# An antibody Fv against a HicB-like antitoxin

The starting design is an antibody Fv that meets a HicB-like antitoxin domain-containing protein with both chains. The heavy chain lies along an acidic loop, the light chain reaches a helix, and they share the strand between. Nothing here has been made or tested: all structures and binding outcomes are computed.

Target: MRTYLFTVVVEEDPFEDGRMAYHAYCPALKGASTWGYTKEEALKNIREVVEMTLESMKEHEEPIPQEPGVEIFTEPRVAVTV

Starting design: VH: QVQLQESGPGLVKPSETLSLTCTVSGYSVSDYRWHWVRQAPGKGLEWLGVINKNGKTYYNTPFTSRLTISVDTSKNQFSLKLSSVTAADTAVYYCARADPMGLDHWGQGTLVTVSS VL: EIVLTQSPDFQSVTPKEKVTITCRASQSVHDMLHWYQQKPDQSPKLLIKHASELASGIPSRFSGSGSGTDFTLTINSLEAEDAATYYCQQYFTLVATFGQGTKLEIK

Modelled complex:
């Protein structure tokens, strides 16, 4: 069991009519990009896309990128925001 | 009032580079995401790629080694280059605007034939 | 990769009938699915945004529903001008994916 931490970017991407939307992407994973109507939704969605991307890479035996913004742990981790 | 118009050669020889330009009217090319989509005769829509506002590009997997999408802000245009073409690349090519993710404006399309 | 499968591939329909077209995603795309209409010899046209919102200028006889993996486009009281090919497109990922299309003929 491995735990991965990826740096992600969330940026404003409003509709032409002024409704807010957010674009989220993971720089270390090519093609890992999504969006949401709130920052919280965009973050939830990019986590799902990153998981999907890692599963695909595992199936195709592709190496996980080793670069800034990617951390790999073999022991359980808990992330807590206070 | 947004208008998109594809332009470029209608005939390209195998192994050469297919090059198309989309001219944008009514909006700044810098303000939106721009997509290329193609459709082989009698077939469905095939997404090729997108260029984001910040210049970052995302390409459909089969095209990652052959496709380049770029923007020329001085001419309010964005472009497609597809290298090493074969007969399988014969299609109508569309440019499209996304807002932010729906392709709400499309060009008329231009047929490009790859033939020796 | 997210695969979108539409049903049916083709349907011959009579004006004023209710028509239902489905799109099934290989994994959840939440509500991030668009529908497009393409009439013969024309460019595609955005029809339904994020599963259920009509795009600007689209008649109210068109409606969309669904979330997750199963989506439906409905045309209430079909008009002759609705003869077209309809495509679903997911945008949950920026690498867009289209369904294979559903062709409607009016007879």
């Amino acid at each position: 069991m491995r735990t991965y931490l990826f740096t992600v970017v969330v940026e404003e991407d409003p509709f032409e009519d002024g409704r807010m939307a957010y674009h989220a992407y993971c720089p270390a994973l090519k093609g890992a990009s999504t969006w949401g109507y709130t920052k919280e939704e965009a973050l939830k969605n990019i986590r799902e896309v990153v998981e999907m991307t890692l599963e695909s890479m595992k199936e195709h035996e592709e190496p996980i990128p080793q670069e800034p913004g990617v951390e790999i742990f073999t022991e359980p981790r808990v992330a807590v925001t206070v | 009032q947004v208008q998109l118009q594809e332009s470029g050669p209608g005939l390209v020889k195998p192994s050469e580079t297919l090059s198309l330009t989309c001219t944008v009217s009514g909006y700044s090319v810098s303000d939106y995401r721009w997509h290329w989509v193609r459709q082989a005769p009698g077939k469905g829509l095939e997404w090729l790629g997108v260029i984001n506002k910040n210049g970052k590009t995302y390409y459909n997997t089969p095209f990652t080694s052959r496709l380049t999408i770029s923007v020329d802000t001085s001419k309010n245009q964005f472009s497609l280059k597809l290298s090493s073409v074969t007969a399988a690349d014969t299609a109508v090519y569309y440019c499209a605007r996304a807002d932010p993710m729906g392709l709400d404006h499309w060009g008329q399309g231009t047929l490009v034939t790859v033939s020796s | 990769e997210i695969v979108l499968t539409q049903s049916p591939d083709f349907q011959s329909v009579t004006p004023k009938e209710k028509v239902t077209i489905t799109c099934r995603a290989s994994q959840s795309v939440h509500d991030m699915l668009h529908w497009y209409q393409q009439k013969p010899d024309q460019s595609p046209k955005l029809l339904i945004k994020h599963a259920s919102e009509l795009a600007s200028g689209i008649p109210s006889r068109f409606s969309g529903s669904g979330s997750g993996t199963d989506f439906t486009l409905t045309i209430n009281s079909l008009e002759a001008e609705d003869a077209a090919t309809y495509y679903c497109q997911q945008y949950f990922t920026l690498v867009a994916t289209f369904g294979q299309g559903t062709k409607l003929e009016i007879k």

Numbering is sequential along each chain. On the target, the acidic loop includes D13, F15 and E16, the strand carries S33 to G36 with W35 among them, and the helix presents N45, E48, V49 and M52.

## The strand, the helix and the salt bridges

In trial 1, the predicted grip of the heavy-chain K53D, light-chain Y91L variant on the target loosens sharply. The parent, meaning the best design so far, has a salt bridge from the lysine to target D13 and rests the tyrosine on target W35. The variant cannot be placed reliably, but charge repulsion and a lost ring are plausible causes.

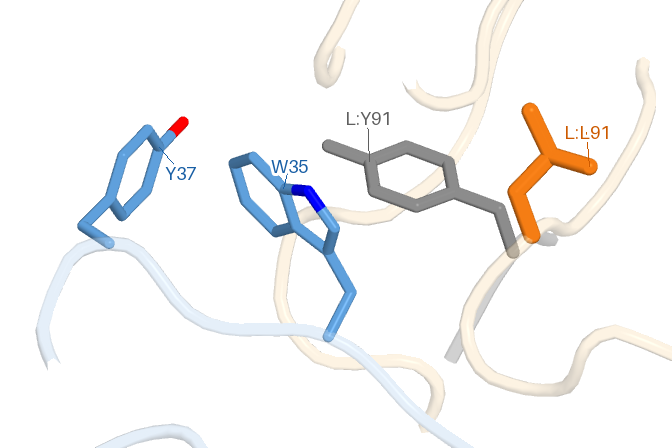
Light-chain Y91L beside target W35 and Y37, with the old side chain gray, the new one orange and target residues blue. These views use one predicted model apiece and draw its polar contacts as dashes; the text counts only contacts that most of the models share.

Judged against the parent, heavy-chain R33K with light-chain F92K (trial 2) confers greatly diminished predicted binding. The original arginine pairs with target D13 and hydrogen-bonds to H23, while the phenylalanine covers target N45, E48 and V49. No dependable pose emerges; lysine may imitate neither flat side chain well.

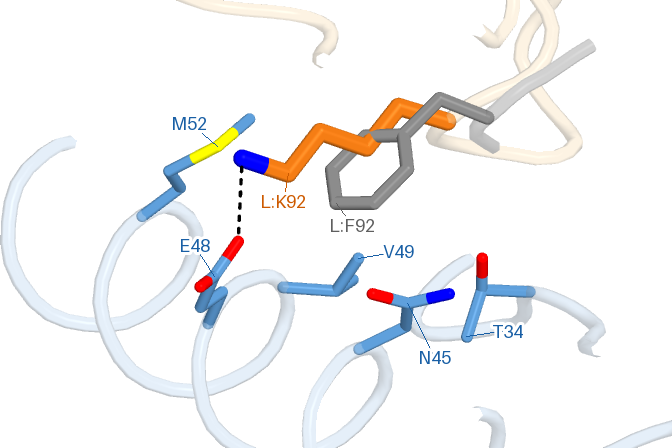
Light-chain F92K with target T34, N45, E48, V49 and M52.

Trial 3 sets heavy-chain R97K with light-chain L94Y against the parent, and modelled binding is about the same. Lysine keeps the salt bridge to target E16, suggesting that either positive side chain serves. Tyrosine only grazes target G31 and S33, giving up leucine's packing and backbone hydrogen bond with S33 at no evident net cost. Neither substitution is kept.

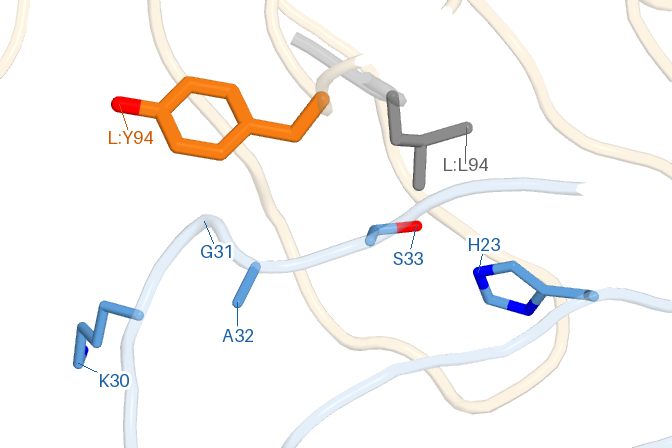
Light-chain L94Y near target G31, A32 and S33.

Following heavy-chain M101W and light-chain M32T in trial 4, the complex shows severely impaired predicted binding. Both methionines lie against target W35 in the parent. Tryptophan may crowd that ring and threonine may fall short of it, though the variant's structure is too uncertain to tell.

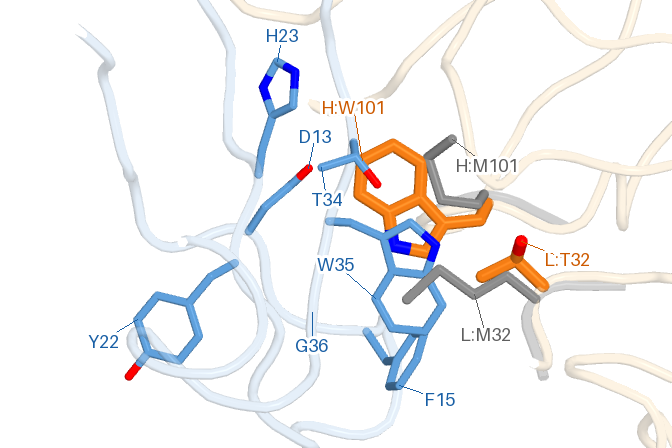
Heavy-chain M101W and light-chain M32T around target F15 and W35.

## The acidic loop and its surroundings

Trial 5, heavy-chain Y58M with D99W, greatly weakens computed binding. The parent's tyrosine rests on target G31, and its aspartate contacts target F15 and E16, hydrogen-bonding to the E16 backbone. Tryptophan could be too bulky there, but there is no trustworthy pose to check.

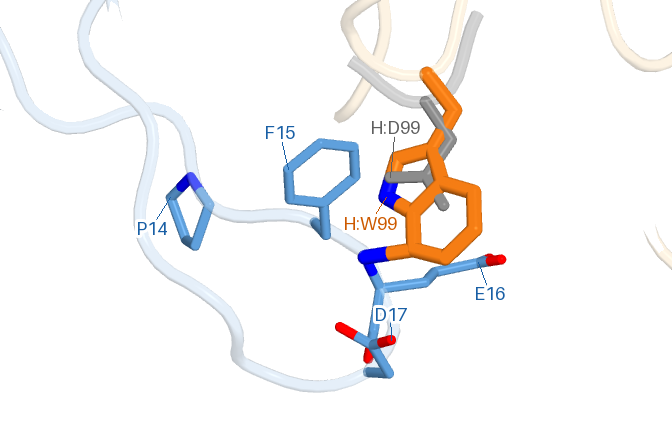
Heavy-chain D99W beside target P14, F15, E16 and D17.

With heavy-chain Y27H and R33L in trial 6, the predicted grip loosens drastically. The tyrosine being replaced hydrogen-bonds to target E16, and leucine cannot reproduce arginine's polar bonds to target D13 and H23. The new contacts are unresolved, but disturbing two holds on one loop may be too much.

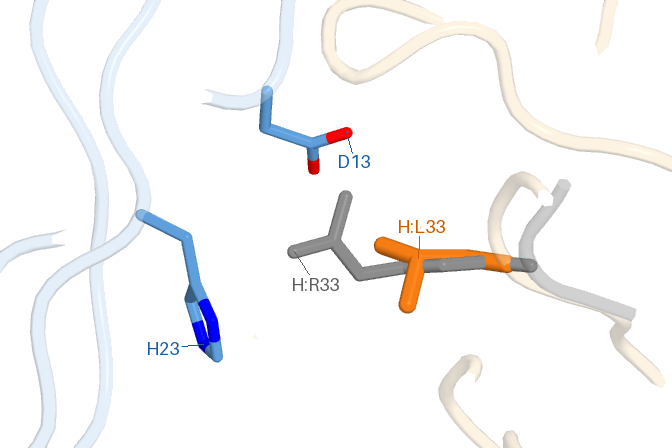
Heavy-chain R33L with target D13 and H23.

Compared with the parent, heavy-chain P100N with light-chain S28K (trial 7) confers diminished predicted binding. Proline nestles against target D13, F15 and W35, whereas serine only brushes target E48. That makes the lost proline the likelier cause, although the variant has no reliable placement.

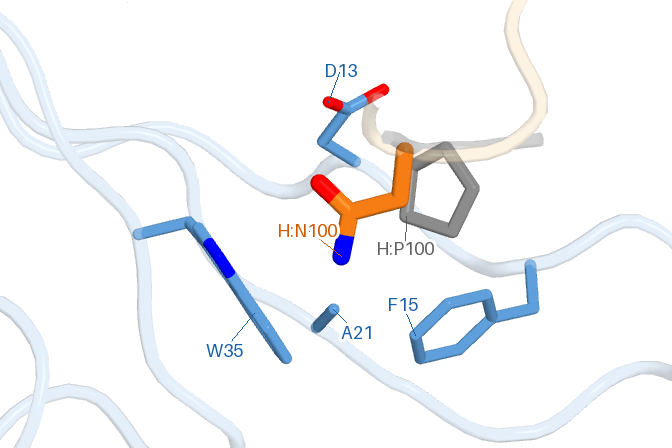
Heavy-chain P100N among target D13, F15, A21 and W35.

Trial 8 sets heavy-chain R33Y with K56L against the parent, and predicted binding is superior. Tyrosine gives up arginine's salt bridge and its contact with target H23, but hydrogen-bonds to D13 and packs against both D13 and W35. Its hydroxyl and ring seem to suit an acid next to an aromatic. Leucine reaches target Y25, where lysine had no lasting contact, and heavy-chain N54 gains a hydrogen bond to target E11. Both substitutions carry forward.

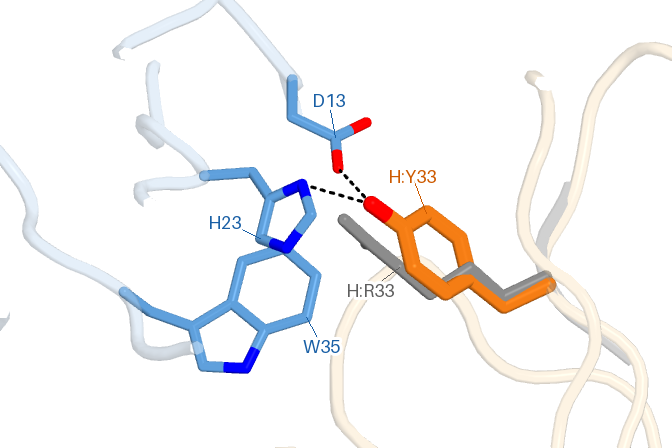
Heavy-chain R33Y with target D13, H23 and W35.

## The aromatic surface and its polar neighbors

Following heavy-chain R97L and light-chain M32L in trial 9, the complex shows impaired modelled binding. The heavy-chain leucine loses the salt bridge to target E16, and the light-chain leucine only skims target W35 and Y37. Heavy-chain M101 also leaves W35, and heavy-chain P100 leaves target D13. Heavy-chain H105 replaces heavy-chain Y32 as a hydrogen-bond partner for E16, apparently without making up the losses.

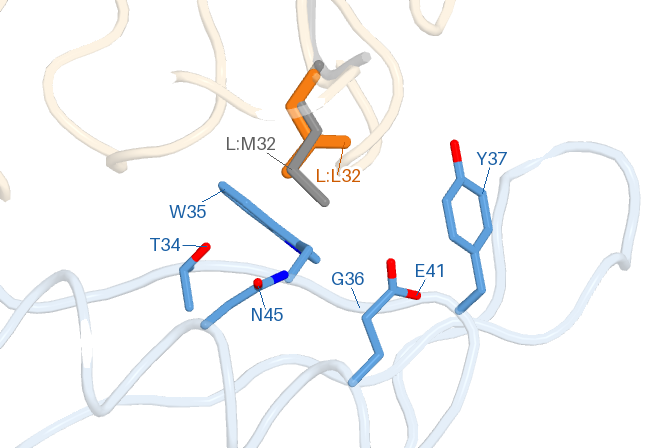
Light-chain M32L near target W35, G36 and Y37.

Trial 10, heavy-chain K53I with light-chain F92Q, weakens predicted binding by a wide margin. It removes the charge that pairs with target D13 and the ring that covers the target helix. With no dependable structure, either loss could be responsible.

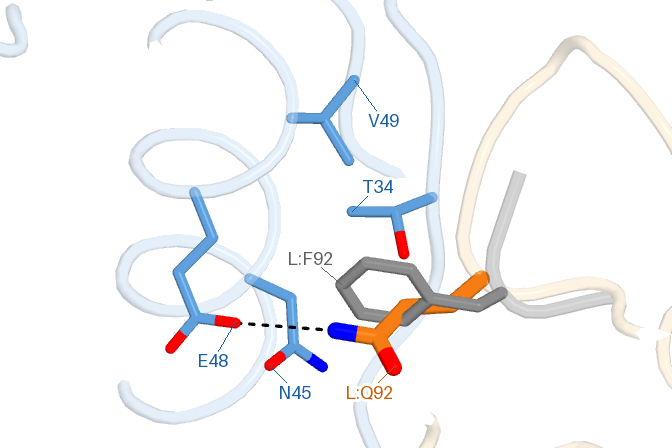
Light-chain F92Q with target T34, N45, E48 and V49.

In trial 11, the predicted grip of the heavy-chain Y32H, G102F variant tightens. Phenylalanine packs against target F15, where glycine made no steady contact, and light-chain D31 gains a hydrogen bond to target Y37. Histidine drops tyrosine's hydrogen bond to target E16, heavy-chain Y27 also releases E16, and light-chain I2 leaves target M52. The added aromatic packing plausibly helps outweigh these losses. This variant becomes the parent.

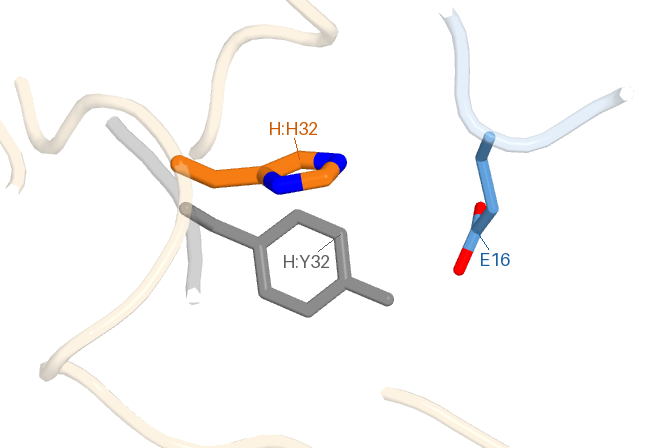
Heavy-chain Y32H beside target E16.

## The loop backbone and the edges of the site

Judged against the parent, heavy-chain D99N with light-chain L94N (trial 12) confers essentially no change in predicted binding. The heavy-chain asparagine keeps the hydrogen bond to the target E16 backbone and removes a like charge, but loses contact with F15. The light-chain asparagine retains packing on target S33 and adds hydrogen bonds to the G31 and S33 backbones. These may merely replace bonds to water. The parent stays.

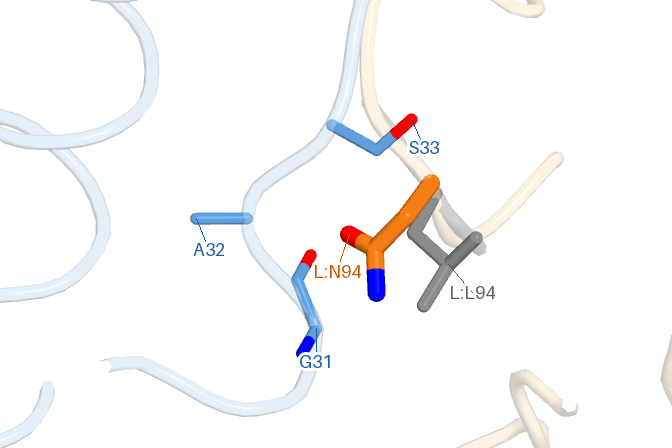
Light-chain L94N with target G31, A32 and S33.

Trial 13 sets heavy-chain D99N with light-chain Y91R against the parent, and computed binding is superior. Asparagine again holds the target E16 backbone without repulsion. Arginine packs on target W35 as tyrosine did, possibly adding a cation–π attraction. Heavy-chain T57 and Y58 gain contacts with target K30, and light-chain M32 with target Y37. Comparison with trial 12 points toward the arginine, but neither substitution is tested alone. Both carry forward.

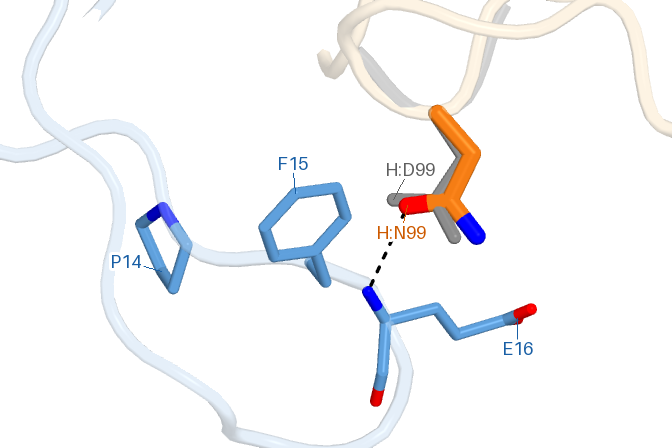
Heavy-chain D99N beside target P14, F15 and E16.

Following heavy-chain Y33N and light-chain E53Y in trial 14, the complex shows impaired predicted binding. The short asparagine hardly reaches target D13 and loses W35, while the new tyrosine forfeits the salt bridge to target R19 and finds no stable partner. The contacts with target K30 also go, and renewed hydrogen bonds to target E11 and E16 do not appear to compensate.

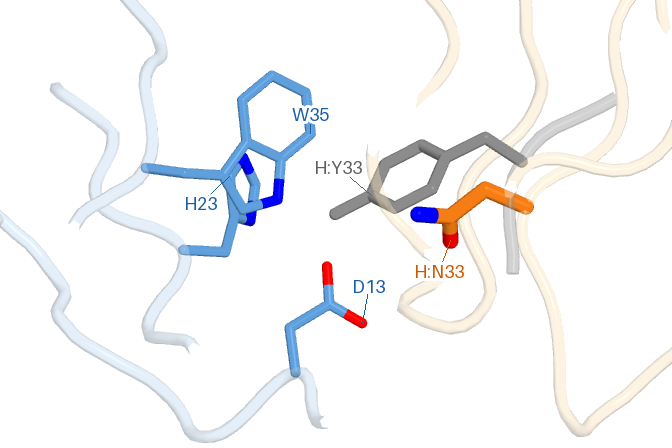
Heavy-chain Y33N with target D13, H23 and W35.

Trial 15, heavy-chain Y58D with N99Y, greatly weakens modelled binding. Aspartate still touches target G31 but loses K30. The new tyrosine spreads over target P14, F15 and E16 without asparagine's hydrogen bond to the backbone, and light-chain H30 loses its packing on target E48. Broader contact with the loop may be a poor trade for that bond.

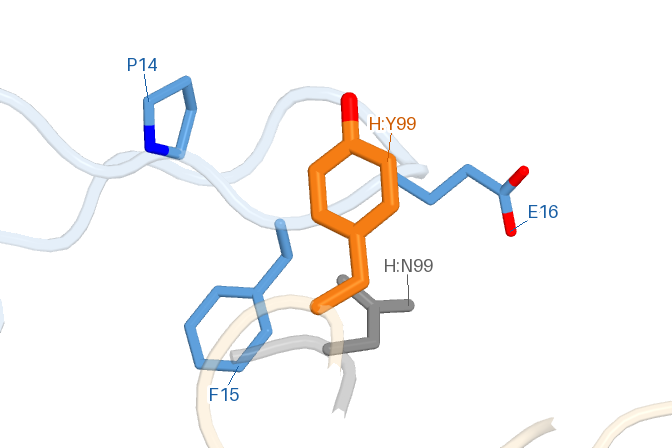
Heavy-chain N99Y beside target P14, F15 and E16.

## The whole interface

The best design comes from trial 13 and is predicted to bind far better than the start, with a confidently modelled interface. It carries heavy-chain Y32H, R33Y, K56L, D99N and G102F, plus light-chain Y91R.

Final design: VH: QVQLQESGPGLVKPSETLSLTCTVSGYSVSDHYWHWVRQAPGKGLEWLGVINKNGLTYYNTPFTSRLTISVDTSKNQFSLKLSSVTAADTAVYYCARANPMFLDHWGQGTLVTVSS VL: EIVLTQSPDFQSVTPKEKVTITCRASQSVHDMLHWYQQKPDQSPKLLIKHASELASGIPSRFSGSGSGTDFTLTINSLEAEDAATYYCQQRFTLVATFGQGTKLEIK

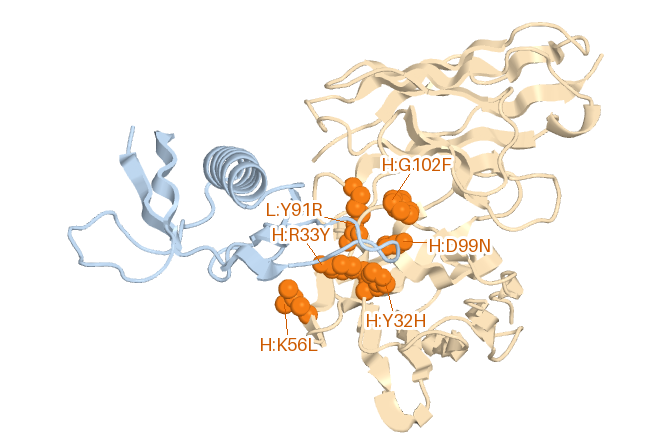
The final complex, with the target pale blue, the binder pale orange and side chains that differ from the start as orange spheres.

Because substitutions come in pairs, preferences at single positions are inferences. The predictions favor enclosing target F15 and W35 with heavy-chain Y33, P100, M101 and F102 and light-chain M32 and R91, a mix of rings and long, flexible side chains. On the target helix, they favor keeping the aromatic light-chain F92.

Around this core, they favor complementary charges: positive side chains at heavy-chain 53 and 97 for target D13 and E16, and an acid at light-chain 53 for target R19. Heavy-chain 99 appears best small and polar, bonded to the loop backbone, and heavy-chain 58 best as tyrosine. The changes to avoid, by these predictions, are bulky rings at heavy-chain 99 or 101, shorter side chains around target W35, and giving up a salt bridge without a compensating contact.